Scientist: The target is the Antitoxin SocA-like Panacea domain-containing protein from Candidatus Avisuccinivibrio stercorigallinarum, possibly just one domain of it. The binder is a nanobody, numbered sequentially rather than by an antibody scheme.

Target: MKAQDLAYAIIDYAQRQRRPVNNISLQHLLFCCALSNYAAREGRLIEDEAFEAWSHGPVIRNIYVEFAHCGARDISKRFDKVQLMPANITKTLNYWLQRGPWDLIDRTCIRNGAWDRSRDPYVRTIIPESYIQEDAQTYGI

Starting nanobody: QVQLVESGGGLVQVGGSLRLSCVVSGSDFSSYAAGWYRQAPGKRREMVADILTDDETFYAGSVKGRFTISRDNAKKTSYLQMNNVKPEDTGVYYCRLSNYKSYWGQGTQVTVSS

The predicted pose of the binder on its target:
Amino acid sequence: MKAQDLAYAIIDYAQRQRRPVNNISLQHLLFCCALSNYAAREGRLIEDEAFEAWSHGPVIRNIYVEFAHCGARDISKRFDKVQLMPANITKTLNYWLQRGPWDLIDRTCIRNGAWDRSRDPYVRTIIPESYIQEDAQTYGI
Amino acid sequence: QVQLVESGGGLVQVGGSLRLSCVVSGSDFSSYAAGWYRQAPGKRREMVADILTDDETFYAGSVKGRFTISRDNAKKTSYLQMNNVKPEDTGVYYCRLSNYKSYWGQGTQVTVSS
């Protein structure tokens, strides 16, 4: 899927579950979806953009910039139509939307995981897809 | 006040079975996801299994196919059936309730011996 199509589908799904998300939670959820797709052996989910290692977690830069105007508030953008998500991705979102923000961080910011190994004090580095695939093998979700 | 009480821990031989129970009081249990986590000494707490409000289940890769989580909303109880246990399953097992906030039990020790 394209990153923007998935981001819009996630925001719409979360609103329908009455669990709207802010920009930071959206970034963690995007990463959790990417992990789930590797864990389901479906390969790379987000085809057109890479995750970067930011101080607060893995981020897709263009998606973060699009919703930066929301600050820490929940994203209120509404959608008439969104792209259909694979069933394994919908299952993953149902799990993580019933969690707290700490649970998302625990999944995405694993010590010595993809994000942690890619961090740099001076630059926002790209997280290699091979590292994300390794993280997906560590946990069942 | 929400309280979670684990029971069923103890000593079990490699390859054996054990059933953990978590009885919840002071909440509407059915509106929470129920989970089991474990912690070995010197290690961080890890997810073992979760069961959601719609009864969907999720497992850590290391326990999938061996452990089964279930819930009984009428008894406000969650269960972890542990089958074919391994030495790496040794640790303190904590039950958890979550929806927006998390509540944790005090833990029950499981020790797998050969």

Where is the site?

Colleague: Mainly along the target's helix from Lys91 to Gln98 and the loop after it. The nanobody's CDR2 lies against that helix, while its Asp50 and Arg96 form salt bridges with target Arg99 and Asp103, respectively. All structures and binding effects here are computed, and none is measured.

Scientist: Any binding benefit from Phe58→Ile/Asn99→Glu in the nanobody?

Colleague: None; it's a predicted liability. Phe58 in CDR2 rests against target Lys91, Tyr95 and Ile141, while Asn99 in CDR3 grazes target Arg19, Gln98 and Arg99. The variant has no reliable placement. Losing the broad ring may matter, but this step can't separate the substitutions.

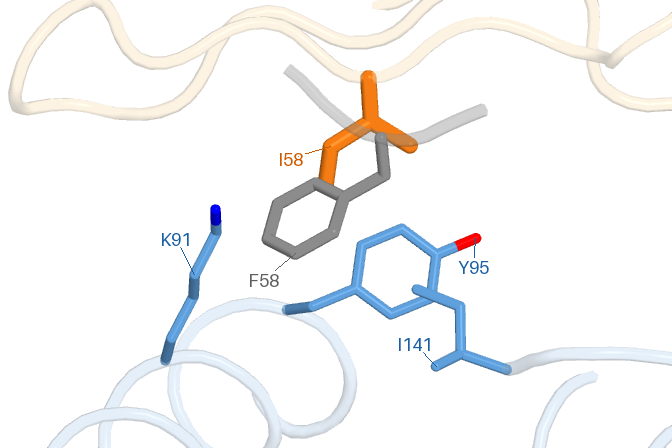
Phe58→Ile beside target Lys91, Tyr95 and Ile141, with the old side chain gray, the new one orange and target residues blue. The close-ups each come from a single predicted structure, whose polar contacts are dashed; some don't hold up in repeat predictions, and the text doesn't count them.

Scientist: Leu52→Phe/Thr53→Ser/Arg96→Lys: keep or toss?

Colleague: Toss; predicted binding worsens. Leu52 sits against target Asn94, Tyr95 and Gln98, Thr53 brushes Gln98, and Arg96 pairs with Asp103. The variant's position becomes uncertain, perhaps because phenylalanine crowds the helix or lysine bridges less well.

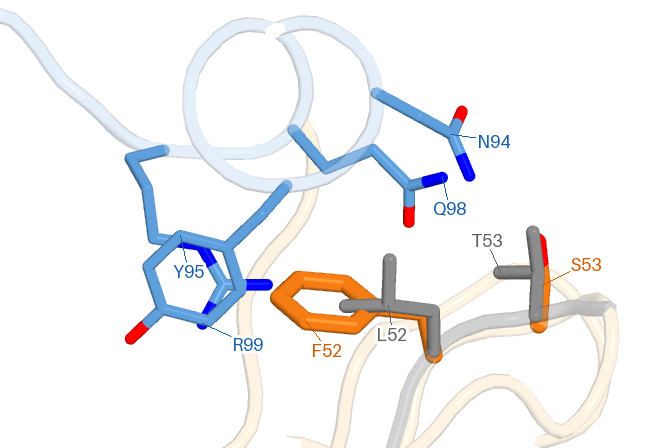
Leu52→Phe/Thr53→Ser laid onto the earlier pose, with target Asn94, Tyr95, Gln98 and Arg99.

Scientist: Does Asp54→Thr/Ser98→Thr outperform the baseline?

Colleague: Yes, by a wide predicted margin, so it becomes the baseline. Position 54 gives up a faint touch on target Asn94, while Thr98 packs against target Arg99, which serine only skims. The nanobody's Asn99 now hydrogen-bonds to target Arg19, and its Tyr100 rests on Arg99 and forms a backbone hydrogen bond with Gln98. Asp50 loses its hydrogen bond to target Tyr95. Threonine's extra methyl may settle CDR3, though neither substitution is isolated.

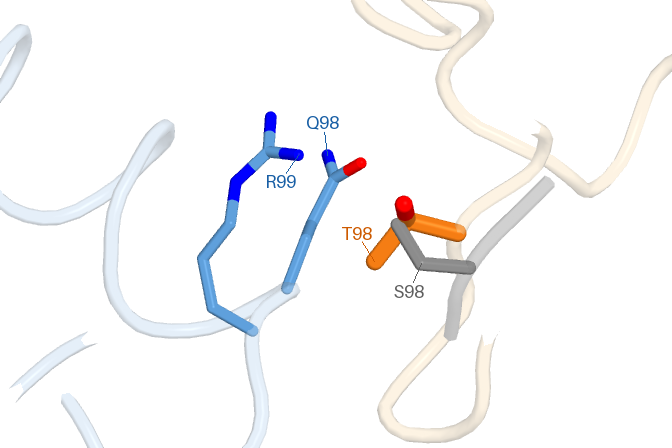
Ser98→Thr with target Gln98 and Arg99.

Scientist: What verdict would you give Leu52→Ser/Thr98→Gln?

Colleague: Unfavourable; modelled binding drops sharply. Leu52's packing on target Asn94 and Tyr95 and Thr98's on Arg99 give way to no dependable arrangement. Serine offers little nonpolar surface and glutamine may be too long, so either could be responsible.

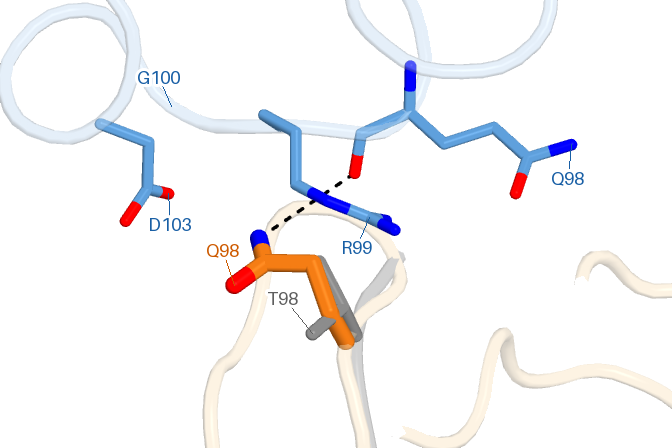
Thr98→Gln with target Gln98, Arg99, Gly100 and Asp103.

Scientist: Any benefit from Lys101→Asp?

Colleague: Yes, a predicted benefit, and it joins the baseline. Neither side chain at this CDR3 position keeps a contact with the target, so contacts don't explain it. A negative charge might suit the site's arginines from a distance.

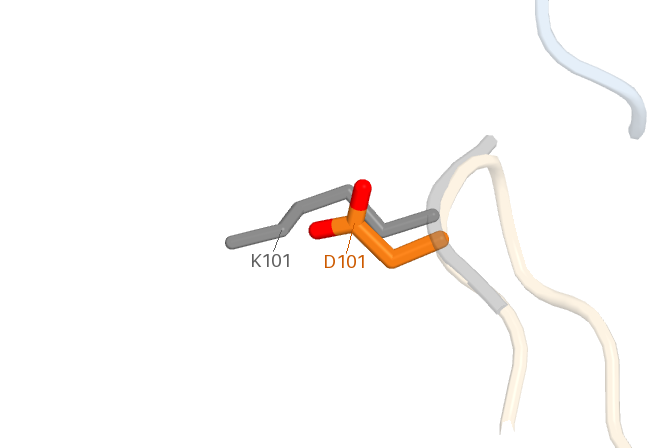
Lys101→Asp, with no target residue close enough to draw.

Scientist: Keep or toss Asp55→Gly?

Colleague: Either; predicted binding is about the same, so the baseline stands. This CDR2 position makes no lasting target contact before or after.

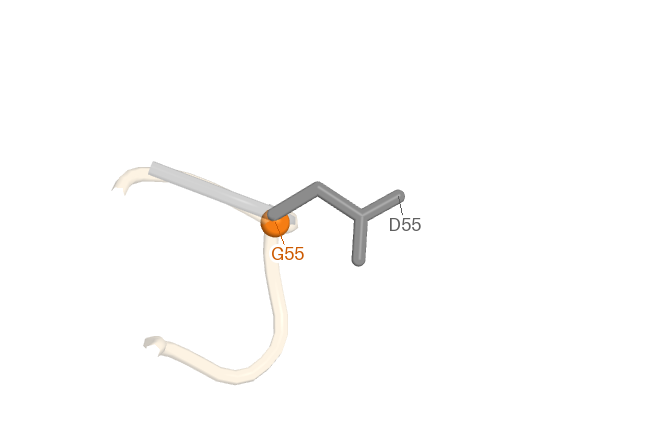
Asp55→Gly, with no target residue near enough to show.

Scientist: Does Ser31→Thr/Thr54→Asn/Glu56→Asp beat the baseline?

Colleague: No, they're predicted to perform alike, and the baseline stays. Position 31 in CDR1 remains out of contact, and Asn54 just reaches target Asn94. Glu56 hydrogen-bonds to Asn94 in the baseline, whereas the shorter Asp56 leans on target Lys91, possibly an even trade.

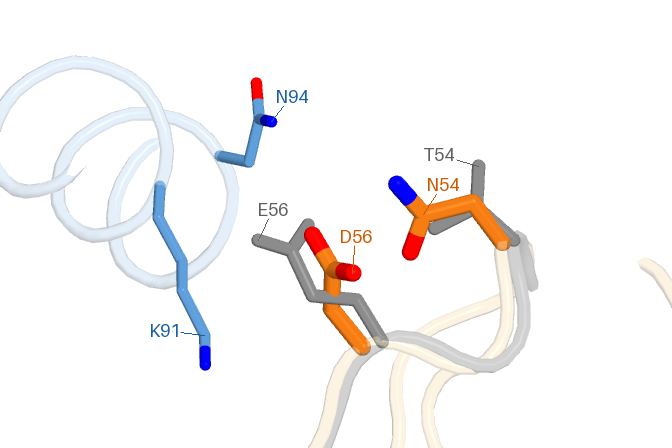
Glu56→Asp and Thr54→Asn with target Lys91 and Asn94.

Scientist: And your verdict on Phe58→Leu?

Colleague: Strongly unfavourable; predicted binding falls steeply. Phenylalanine spans target Lys91, Tyr95 and Ile141, but with leucine the nanobody finds no convincing position. As this substitution comes alone, I infer that a hydrophobic side chain isn't enough and the flat ring matters. That also fits the earlier isoleucine variant.

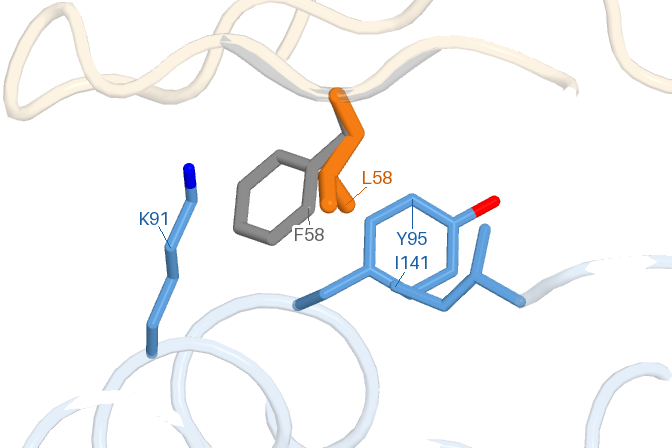
Phe58→Leu laid onto the earlier pose, with target Lys91, Tyr95 and Ile141.

Scientist: Does binding gain anything from Asp28→Ile/Glu56→Asp?

Colleague: No predicted benefit or harm, so neither is adopted at this step. Position 28 in CDR1 has no stable target contact either way, and position 56 again swaps the hydrogen bond to target Asn94 for packing on Lys91.

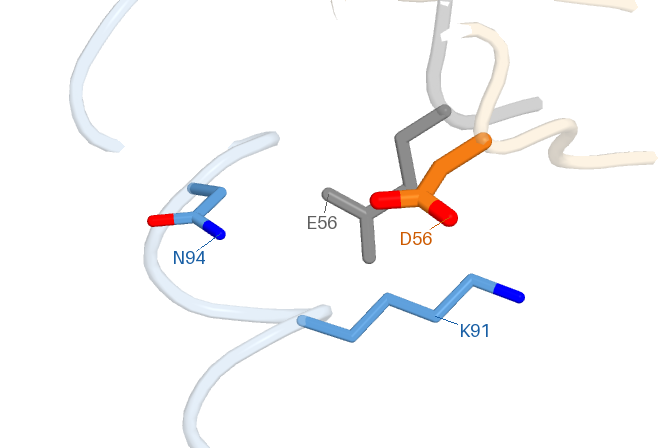
Glu56→Asp with target Lys91 and Asn94.

Scientist: Asn99→Lys: keep or toss?

Colleague: Toss; binding is expected to weaken. Asparagine hydrogen-bonds to target Arg19, while lysine merely brushes Arg19 and Gln98. The nanobody's Tyr100 loses its backbone bond to target Gln98 and its packing on Gly100 and Pro101, although Asp50 regains its bond to Tyr95. Lysine can't accept a hydrogen bond from arginine and shares its charge, which may push CDR3 away.

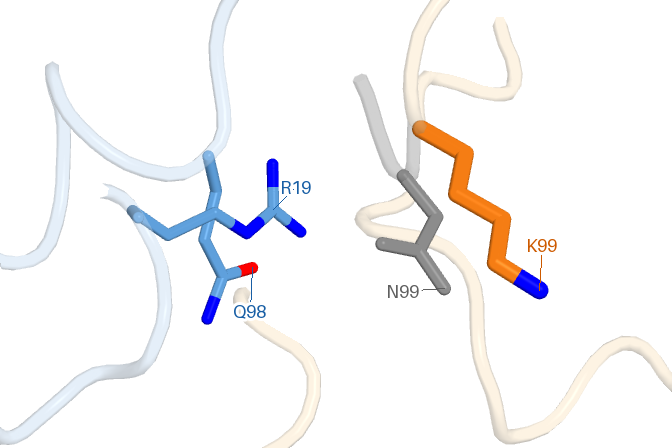
Asn99→Lys with target Arg19 and Gln98.

Scientist: Does Ala33→Pro/Thr54→Asp/Tyr100→Arg outperform the baseline?

Colleague: No, it underperforms badly in the prediction. Tyr100 has its backbone bond to target Gln98 and lies across Arg99, Gly100 and Pro101; arginine only grazes the last two. Framework Met47 also comes off target Tyr95. Position 54 stays out of contact. Pro33 packs on target Gln98, which alanine skims, Asp50 bonds to Tyr95, and Asn99 gains a backbone bond to target Gly100, apparently without compensating. I suspect the lost ring, but the substitutions come together.

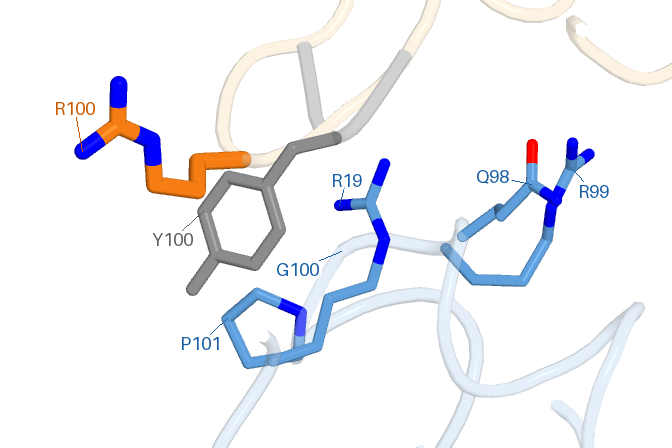
Tyr100→Arg with target Arg19, Gln98, Arg99, Gly100 and Pro101.

Scientist: How would you judge Asp28→Ile/Asp55→Gly/Glu56→Asp?

Colleague: Favourable; computed binding goes up, making this the baseline. Positions 28 and 55 still lack steady contacts, and Asp56 trades target Asn94 for Lys91. Framework Gly61 gains a backbone hydrogen bond with target Tyr139, while Tyr100 slips off Pro101. Gly55 alone and the other pair are each neutral, so the gain seems to need the combination. Perhaps glycine's flexibility lets the altered CDR2 settle.

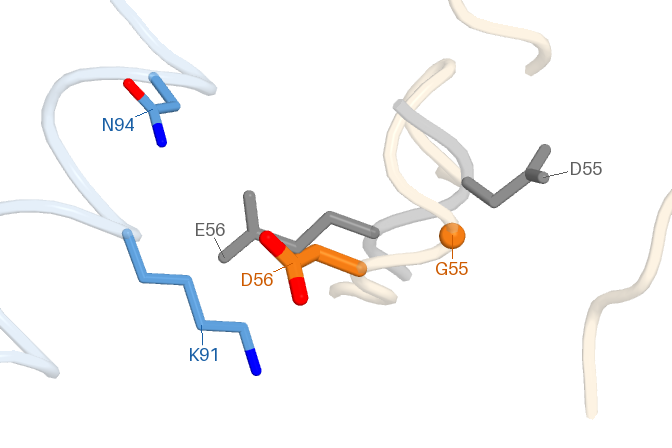
Glu56→Asp and Asp55→Gly with target Lys91 and Asn94.

Scientist: Any benefit from Ala33→Ser/Thr57→Glu/Phe58→Trp?

Colleague: None; the model predicts weaker binding. Position 33 still skims target Gln98 and Arg99, and position 57 loses a light touch on Lys91. Trp58 keeps phenylalanine's partners and adds target Thr92. Wider contact doesn't yield a better design here, though the contacts don't reveal which substitution is at fault.

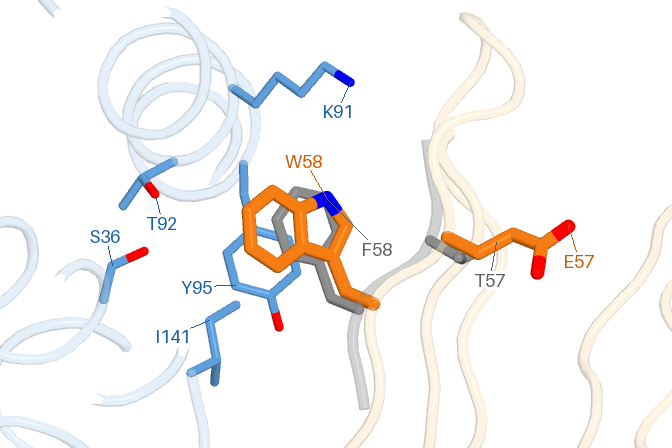
Phe58→Trp and Thr57→Glu with target Ser36, Lys91, Thr92, Tyr95 and Ile141.

Scientist: Would you keep or toss Asn99→Ser?

Colleague: Toss; predicted binding is much worse. Serine replaces the hydrogen bond to target Arg19 with a backbone bond to target Gly100. The backbone bonds from Tyr100 to target Gln98 and from Gly61 to Tyr139 disappear, as does Asp56's packing on Lys91. Ala33 and Thr53 engage target Gln98 instead, and Asp50 bonds to Tyr95. Together with the lysine result, this suggests that asparagine's amide holds CDR3 in place through Arg19.

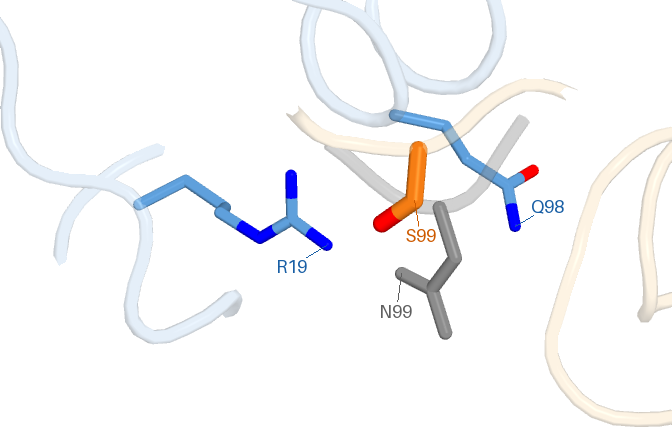
Asn99→Ser with target Arg19 and Gln98.

Scientist: Does Asp56→Pro do better than the baseline?

Colleague: No, it's predicted to do far worse. Both residues pack on target Lys91, so the contacts don't account for it. Proline may distort CDR2, and it removes the negative charge that both aspartate and glutamate offer near that lysine.

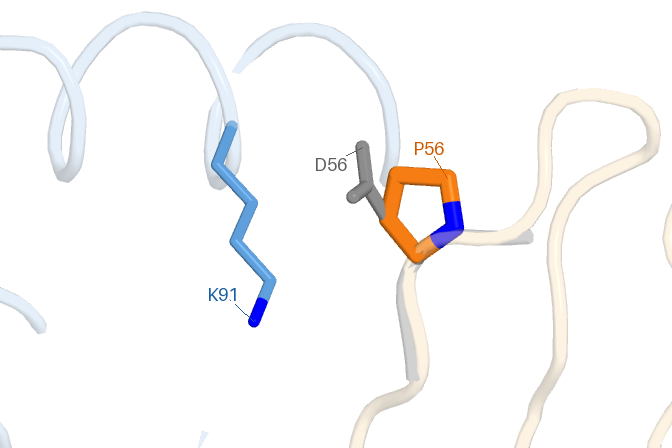
Asp56→Pro with target Lys91.

Scientist: Which design is best overall?

Colleague: The one carrying Asp28→Ile/Asp54→Thr/Asp55→Gly/Glu56→Asp/Ser98→Thr/Lys101→Asp. It is predicted to bind far better than the start, with a confidently modelled interface.

Final nanobody: QVQLVESGGGLVQVGGSLRLSCVVSGSIFSSYAAGWYRQAPGKRREMVADILTTGDTFYAGSVKGRFTISRDNAKKTSYLQMNNVKPEDTGVYYCRLTNYDSYWGQGTQVTVSS

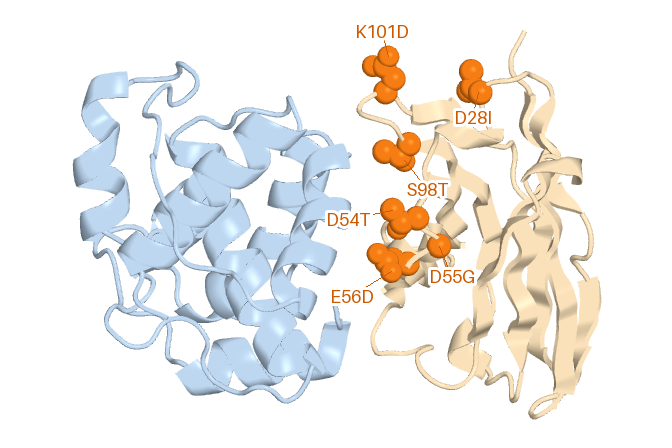
The final complex, with the target pale blue, the binder pale orange and side chains that differ from the start as orange spheres.

Scientist: So what does this target want from a binder?

Colleague: The predictions favour nonpolar cover for the target's helix around Tyr95, from the binder's Met47, Leu52 and especially Phe58, with an acidic residue at 56 beside target Lys91. They favour compact Thr98 and aromatic Tyr100 against target Arg99, Asn99 bonding to target Arg19, and aspartate over lysine at 101. The salt bridges from Asp50 to target Arg99 and from Arg96 to target Asp103 persist, as does the acquired backbone bond from Gly61 to target Tyr139.

They disfavour leucine at 58, lysine or serine at 99, and proline at 56. Replacing Leu52, Arg96, Thr98 or Tyr100 also looks risky, though that evidence comes only from combined substitutions.